The starting design was a helical minibinder of 77 residues, modelled against the bacterial protein CcdB.

Starting design: KREMLRKLEKIYRKFLKGDEEEKKKLFKEFYKEAVKFVKAVLSKERAKEILREMKELAKKASMETTIRFILRFLQTQ

Target: MSKRVLVVDDSNLMRHCIVSCLAEAGHSVVGKARDGGEAVALYRELLPDVVTMDVTMRGKDGIAAAREILDFDPGASIVFYTLIEGPGIAKQLKEIPMLNVIRKGDEQELLRALEAKA

Predicted starting complex, target first:
């Protein structure tokens, strides 16, 4: 079933790759955000089925944005899609108790997590 | 454009099978060819932006992750 997806990543290259992946799988990218502030604003406007969220962004990071979104909509579906190749990032992600975290590059895992959030 | 992509894909396939020394060589070769692709295929303005993002990705990600995302991006161009 096609999902309405908000894609959040501060890299143009990464957003393009993610959008392409989702489109090939039959999902609709209804919005694109470059930081956590834009992510929160667009979530409120668009009410997407699921958010793909980068963790490390300038300004408001993905964890902060996810908390704000969940405060607004406790039923929000958020899948973190981030680089887990530095020791700091791996440790930071362990401190977040309820996460669907997918490593950037694992497209099948991303799609599976996104589609399971029904 | 297709010939350049096939060269990049061939380098990546060899990279996946190489030991660490071979991977370093193939990463450098891949990156040089990817820069050529970007300069040849994208507008000047877009190429400058993408080259900057490729450099930032190479700094924060592993060699394999860097190649996978660059190749994925170039394949859609």
């Amino acid at each position: 079933m096609s999902k309405r997806v908000l894609v959040v990543d501060d890299s143009n290259l990464m957003r393009h790759c993610i959008v392409s992946c989702l489109a090939e799988a039959g999902h609709s990218v209804v919005g694109k955000a470059r930081d956590g502030g834009e992510a929160v604003a667009l979530y409120r406007e668009l009410l997407p089925d699921v958010v793909t969220m980068d963790v490390t962004m300038r300004g408001k990071d993905g964890i902060a944005a996810a908390r704000e979104i969940l405060d607004f909509d406790p039923g929000a579906s958020i899948v973190f899609y981030t680089l887990i190749e530095g020791p700091g990032i791996a440790k930071q992600l362990k401190e977040i108790p309820m996460l669907n975290v997918i490593r950037k590059g694992d497209e099948q895992e991303l799609l599976r997590a996104l589609e399971a959030k029904a | 454009k297709r010939e350049m992509l096939r060269k990049l894909e061939k380098i990546y396939r060899k990279f996946l099978k190489g030991d660490e020394e071979e991977k370093k060589k193939l990463f450098k070769e891949f990156y040089k060819e990817a820069v050529k692709f970007v300069k040849a295929v994208l507008s000047k303005e877009r190429a400058k932006e993408i080259l900057r993002e490729m450099k930032e990705l190479a700094k924060k990600a592993s060699m394999e992750t860097t190649i996978r995302f660059i190749l994925r991006f170039l394949q859609t161009q």

All structures and effects on binding were evaluated computationally, not measured.

The binder met the target through its third and fourth helices and adjoining loops. On helix 3, E49 and E53 hydrogen-bonded to the target's S11–L13 segment, while L57 lay against target M14. Binder K60 and A61 touched target L83, and S62 and T65 bonded to target E85. On helix 4, R68 and F69 met the target loop around G105, R72 paired with target E24 and E107, and F73 covered target L13 and H16. Binder T76 and Q77 hydrogen-bonded to that histidine.

## Mutant 1: positions 68 and 69

The changes were R to K at position 68 and F to N at position 69. R68 had hydrogen-bonded to the target G105 backbone, and F69 had touched target M14, C17, K104 and G105. The mutant ranked higher and became the parent. K68 formed a salt bridge with target D106, while N69 bonded to the backbone of target K104 and G105. Polar partners may suit this loop, though neither change was tested alone.

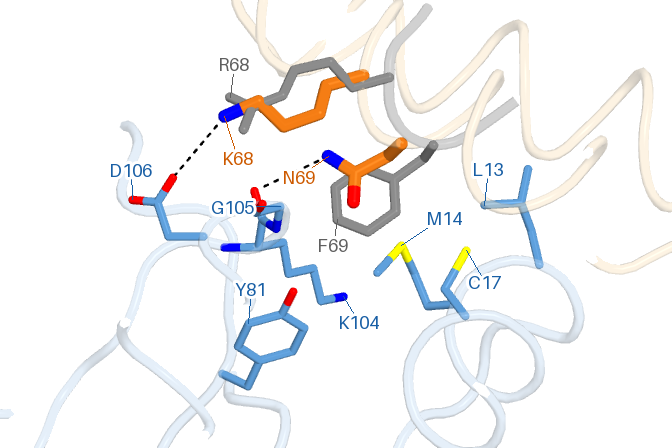
R to K at position 68 and F to N at position 69 near target M14 and K104–D106, with old side chains gray, new ones orange and target residues blue. Each close-up shows one of several predicted models, with close polar atoms joined by dashes; only those that persist from model to model count as bonds in the text.

## Mutant 2: positions 57, 69 and 76

This mutant combined L to A at position 57, N to F at position 69 and T to S at position 76. On the target, L57 had touched L83, N69 had bonded to K104 and G105, and T76 had grazed H16 and S20. Computed binding went down sharply, and the parent was kept. No reliable pose emerged, leaving the responsible change unclear.

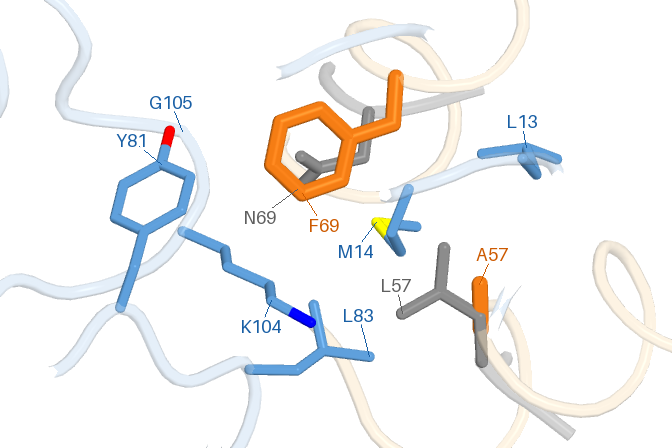
L to A at position 57 and N to F at position 69, near target M14, L83 and K104.

## Mutant 3: positions 68 and 69

K to L at position 68 and N to I at position 69 replaced the polar partners of target K104–D106. The pair was predicted to be neutral and was not retained. L68 rested against target G105, and I69 against target M14 and K104. Nonpolar packing may have offset the lost salt bridge and hydrogen bonds.

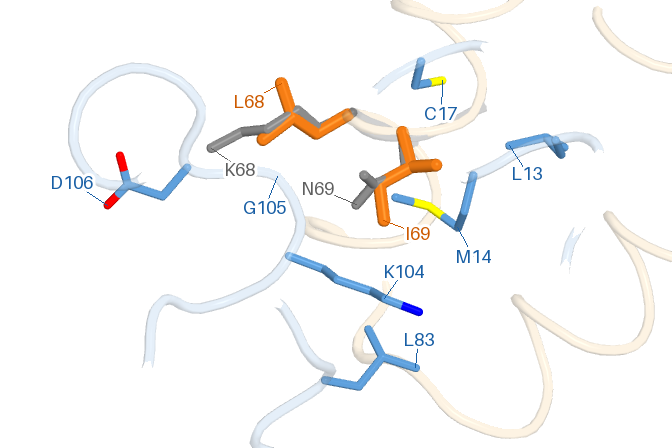
K to L at position 68 and N to I at position 69, beside target M14 and K104–D106.

## Mutant 4: positions 53 and 61

E to T at position 53 accompanied A to Y at position 61. E53 had bonded to target S11 and the N12 and L13 backbone, whereas A61 had only brushed target L83 and E85. The mutant ranked far lower and was discarded. Its placement was uncertain, but threonine may have been unable to replace the carboxylate, or tyrosine may have crowded the loop.

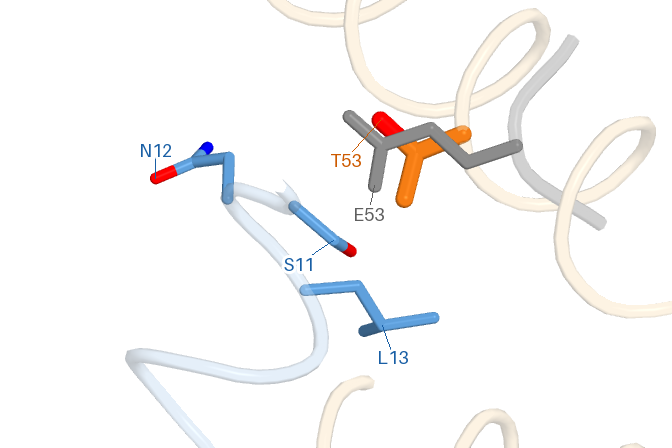
E to T at position 53, with target S11, N12 and L13.

## Mutant 5: positions 68 and 72

K to L at position 68 was paired with R to E at position 72. K68 had formed a salt bridge with target D106, and R72 with target E24 and E107. The combination was predicted to be strongly deleterious and was dropped. No dependable complex was obtained. Since L68 was tolerated in mutant 3, repulsion between E72 and the target glutamates seemed the likelier cause.

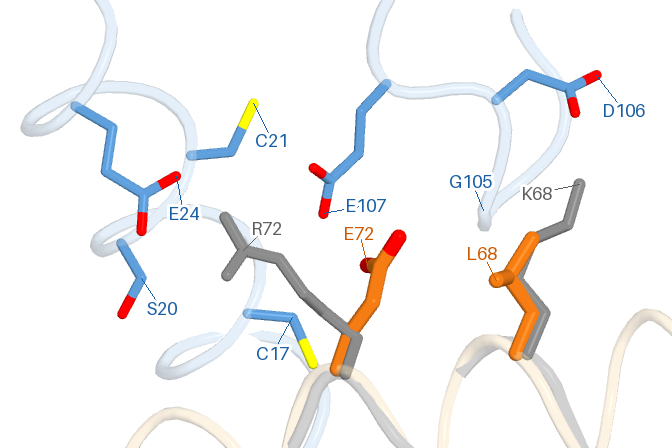
K to L at position 68 and R to E at position 72, overlaid on the parent's pose near target E24, D106 and E107.

## Mutant 6: position 49

E to T at position 49 replaced a hydrogen-bond partner of target N12. Computed binding went up, making this the new parent. T49 packed against N12, which also gained a hydrogen bond from binder E53. The shorter, uncharged side chain may have let that neighboring glutamate settle more favorably.

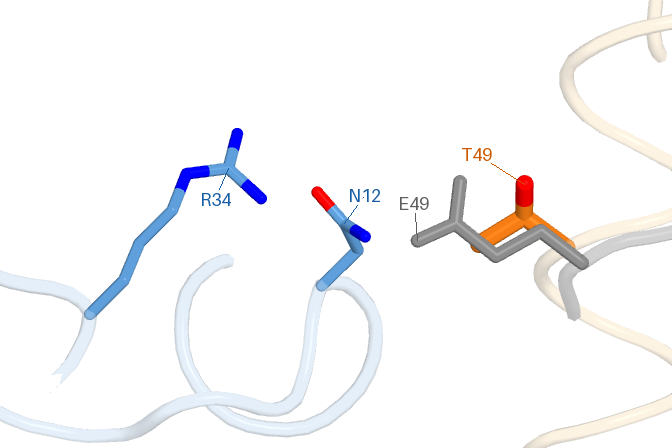
E to T at position 49, with target N12 and R34.

## Mutant 7: position 57

L to Y at position 57 altered a residue lying against target L83. The change was predicted to diminish binding, so leucine stayed. Y57 reached target M14 as well as L83, and these contacts alone did not explain the decline. The larger, more polar ring may have suited this hydrophobic patch less well.

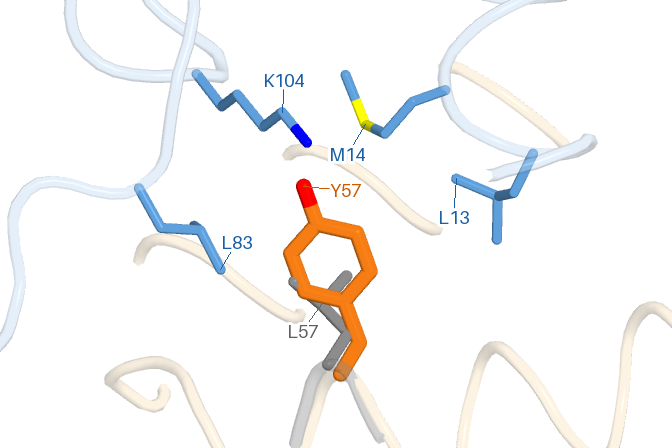
L to Y at position 57, near target M14 and L83.

## Mutant 8: positions 53, 54 and 73

The changes were E to V at position 53, M to F at position 54 and F to W at position 73. On the target, E53 had bonded to S11–L13, M54 had skimmed L13, and F73 had covered L13 and H16. The mutant ranked far below the parent and was set aside. It could not be placed reliably. Valine's inability to form side-chain hydrogen bonds and the added aromatic bulk were both plausible causes.

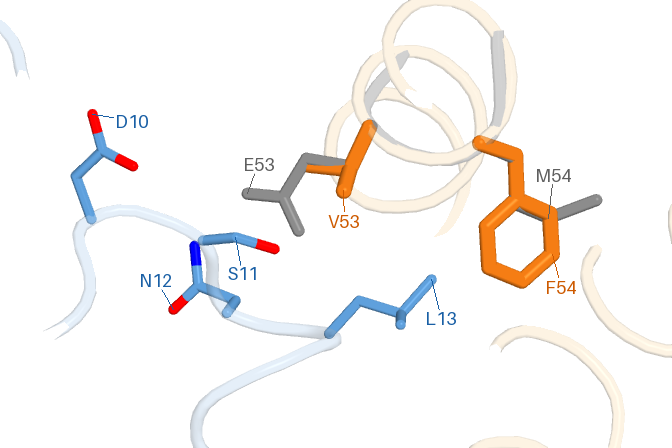
E to V at position 53 and M to F at position 54, overlaid on the parent's pose beside target D10–L13.

## Mutant 9: positions 1, 19 and 53

K to S at position 1 and D to N at position 19 accompanied E to D at position 53. Only E53 had made steady contact, with target S11–L13. The set was predicted to boost binding, and all three changes were carried forward. D53 kept the bonds to the target N12 and L13 backbone, and binder I50 gained contact with N12. A carboxylate suits the exposed amides at the start of this target helix, and a shorter one may have drawn the binder closer, although its effect was not isolated.

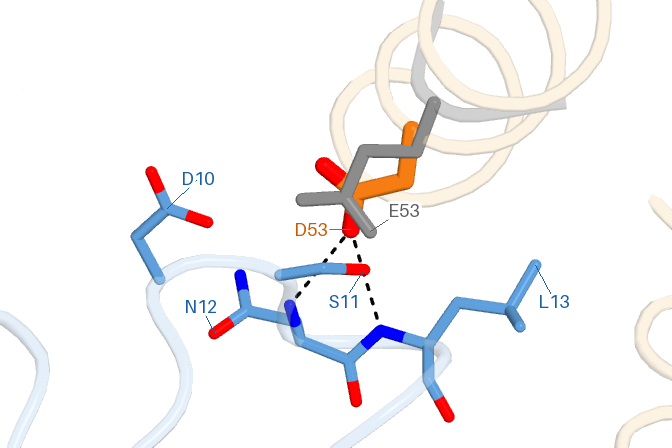
E to D at position 53, with target D10–L13.

## Mutant 10: positions 1, 27 and 74

S to H at position 1, F to H at position 27 and L to A at position 74 involved residues without lasting target contacts. The ranking hardly moved, and the parent remained. None of the replacements engaged the target. Binder K68 lost a hydrogen bond to the target G105 backbone, apparently at little cost.

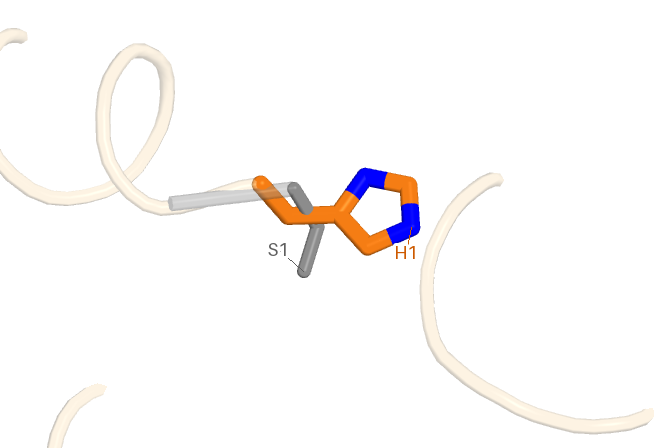
S to H at position 1, with no target residue nearby.

## Mutant 11: position 48

K to E at position 48 reversed a helix 3 charge that had no steady target partner. It was predicted to be neutral and was not adopted. E48 likewise found no partner, which probably explained the indifference.

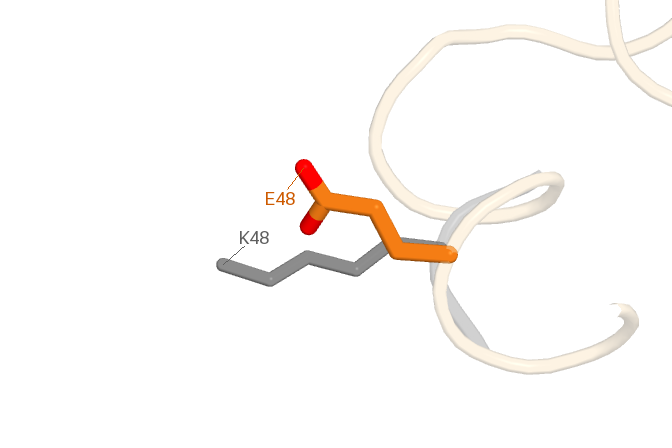
K to E at position 48, with no target residue in range.

## Mutant 12: position 73

F to A at position 73 removed the ring lying on target L13 and H16. Computed binding fell steeply, so phenylalanine was retained. The mutant had no well-defined pose. A methyl group probably could not cover the surface that the ring had buried.

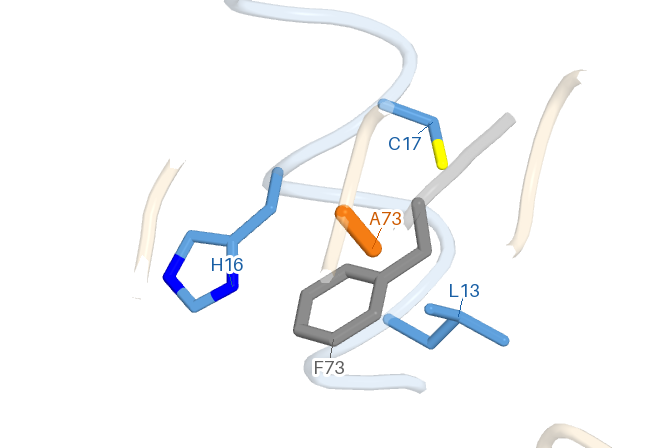
F to A at position 73, near target L13, H16 and C17.

## Mutant 13: positions 53, 68 and 72

This mutant carried D to Y at position 53, K to L at position 68 and R to Y at position 72. On the target, D53 had bonded to the N12 and L13 backbone, K68 to G105 and D106, and R72 to E24 and E107. It ranked much lower and was rejected. No trustworthy pose resulted, possibly because three charged anchors were removed together.

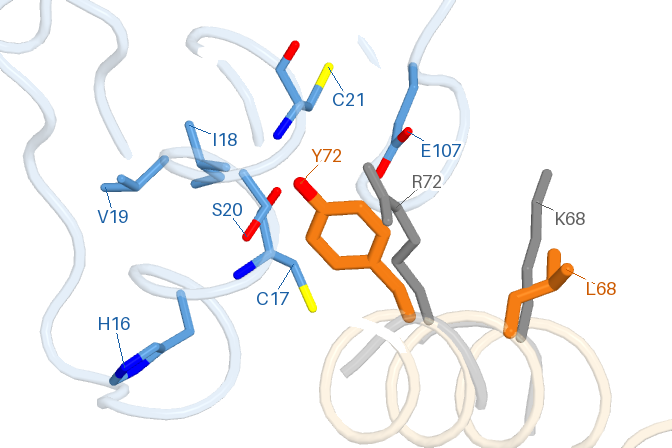
K to L at position 68 and R to Y at position 72, overlaid on the parent's pose near target C17, C21 and E107.

## Mutant 14: positions 18 and 59

G to A at position 18 and K to R at position 59 affected residues with no persistent target contact. Computed binding was essentially unchanged, and the parent stood. Both replacements also stayed out of the interface, the likely reason.

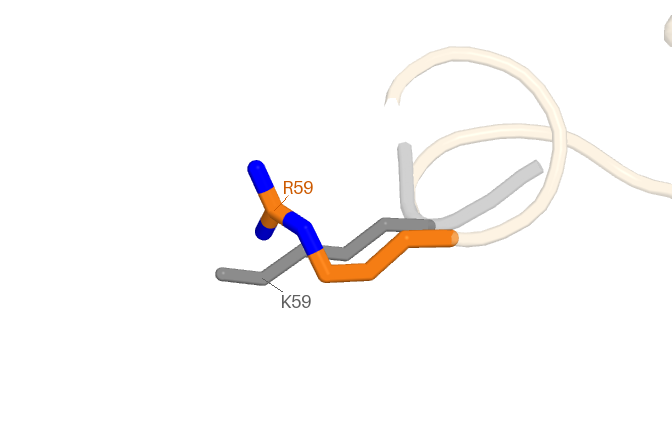
K to R at position 59, with no target residue close by.

## Mutant 15: position 39

K to E at position 39 reversed a charge on helix 2, outside the interface. The mutant ranked level with the parent and was not kept. E39 made no stable target contact, suggesting that charge mattered little here.

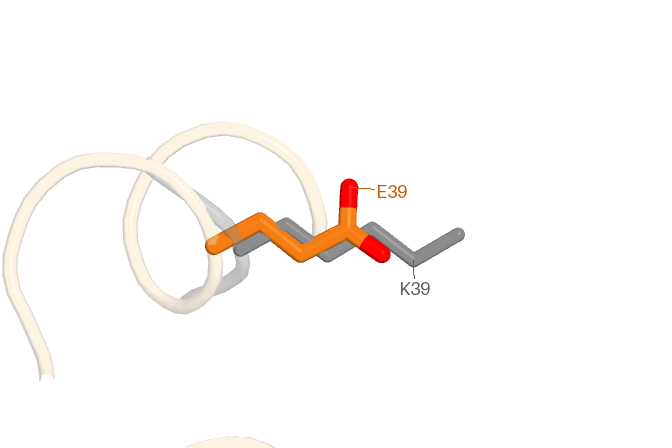
K to E at position 39, with no target residue near enough to show.

## Mutant 16: position 60

K to A at position 60 shortened a side chain resting on target L83. It was predicted to diminish binding greatly, and lysine was kept. A60 only grazed target L83 and E85. Lysine's long hydrocarbon stem probably supplied packing that alanine could not.

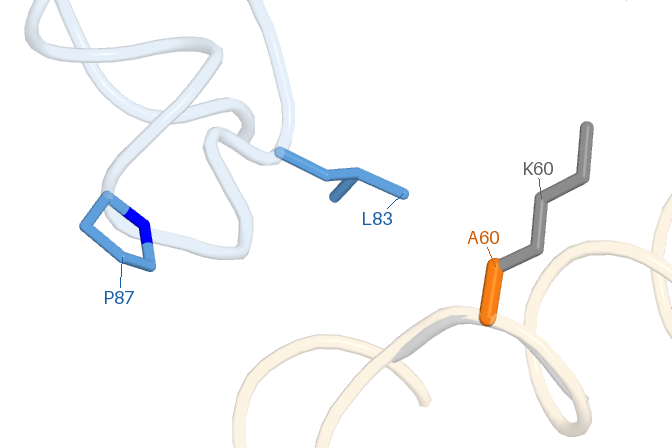
K to A at position 60, with target L83 and P87.

## The final design

Mutant 9 was the best design overall, ranking far above the start with a confidently predicted interface. It differed from the start in carrying S1, N19, T49, D53, K68 and N69.

Final design: SREMLRKLEKIYRKFLKGNEEEKKKLFKEFYKEAVKFVKAVLSKERAKTILRDMKELAKKASMETTIKNILRFLQTQ

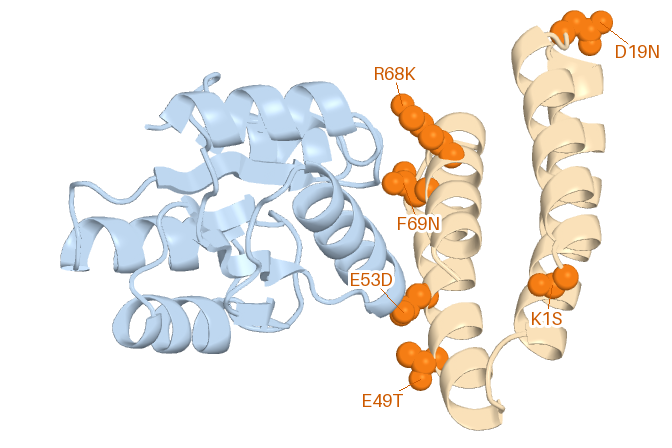
The final complex, with the target pale blue, the binder pale orange and side chains that differ from the start as orange spheres.

The predictions favored a binder with phenylalanine at position 73 over target L13 and H16, and a long side chain such as lysine at position 60 against target L83. Single changes also favored threonine over glutamate at position 49, and leucine over tyrosine at position 57. Combined changes pointed less directly to a carboxylate at position 53, probably aspartate, for the target N12 and L13 backbone, and to arginine at position 72 for target E24 and E107. Binder K68 and N69 suited the target K104–D106 loop, although leucine and isoleucine together served about as well.

The predictions disfavored alanine at binder positions 60 and 73, and every combination that removed the acid at 53 or the arginine at 72. Changes confined to residues outside the interface made little difference to computed binding.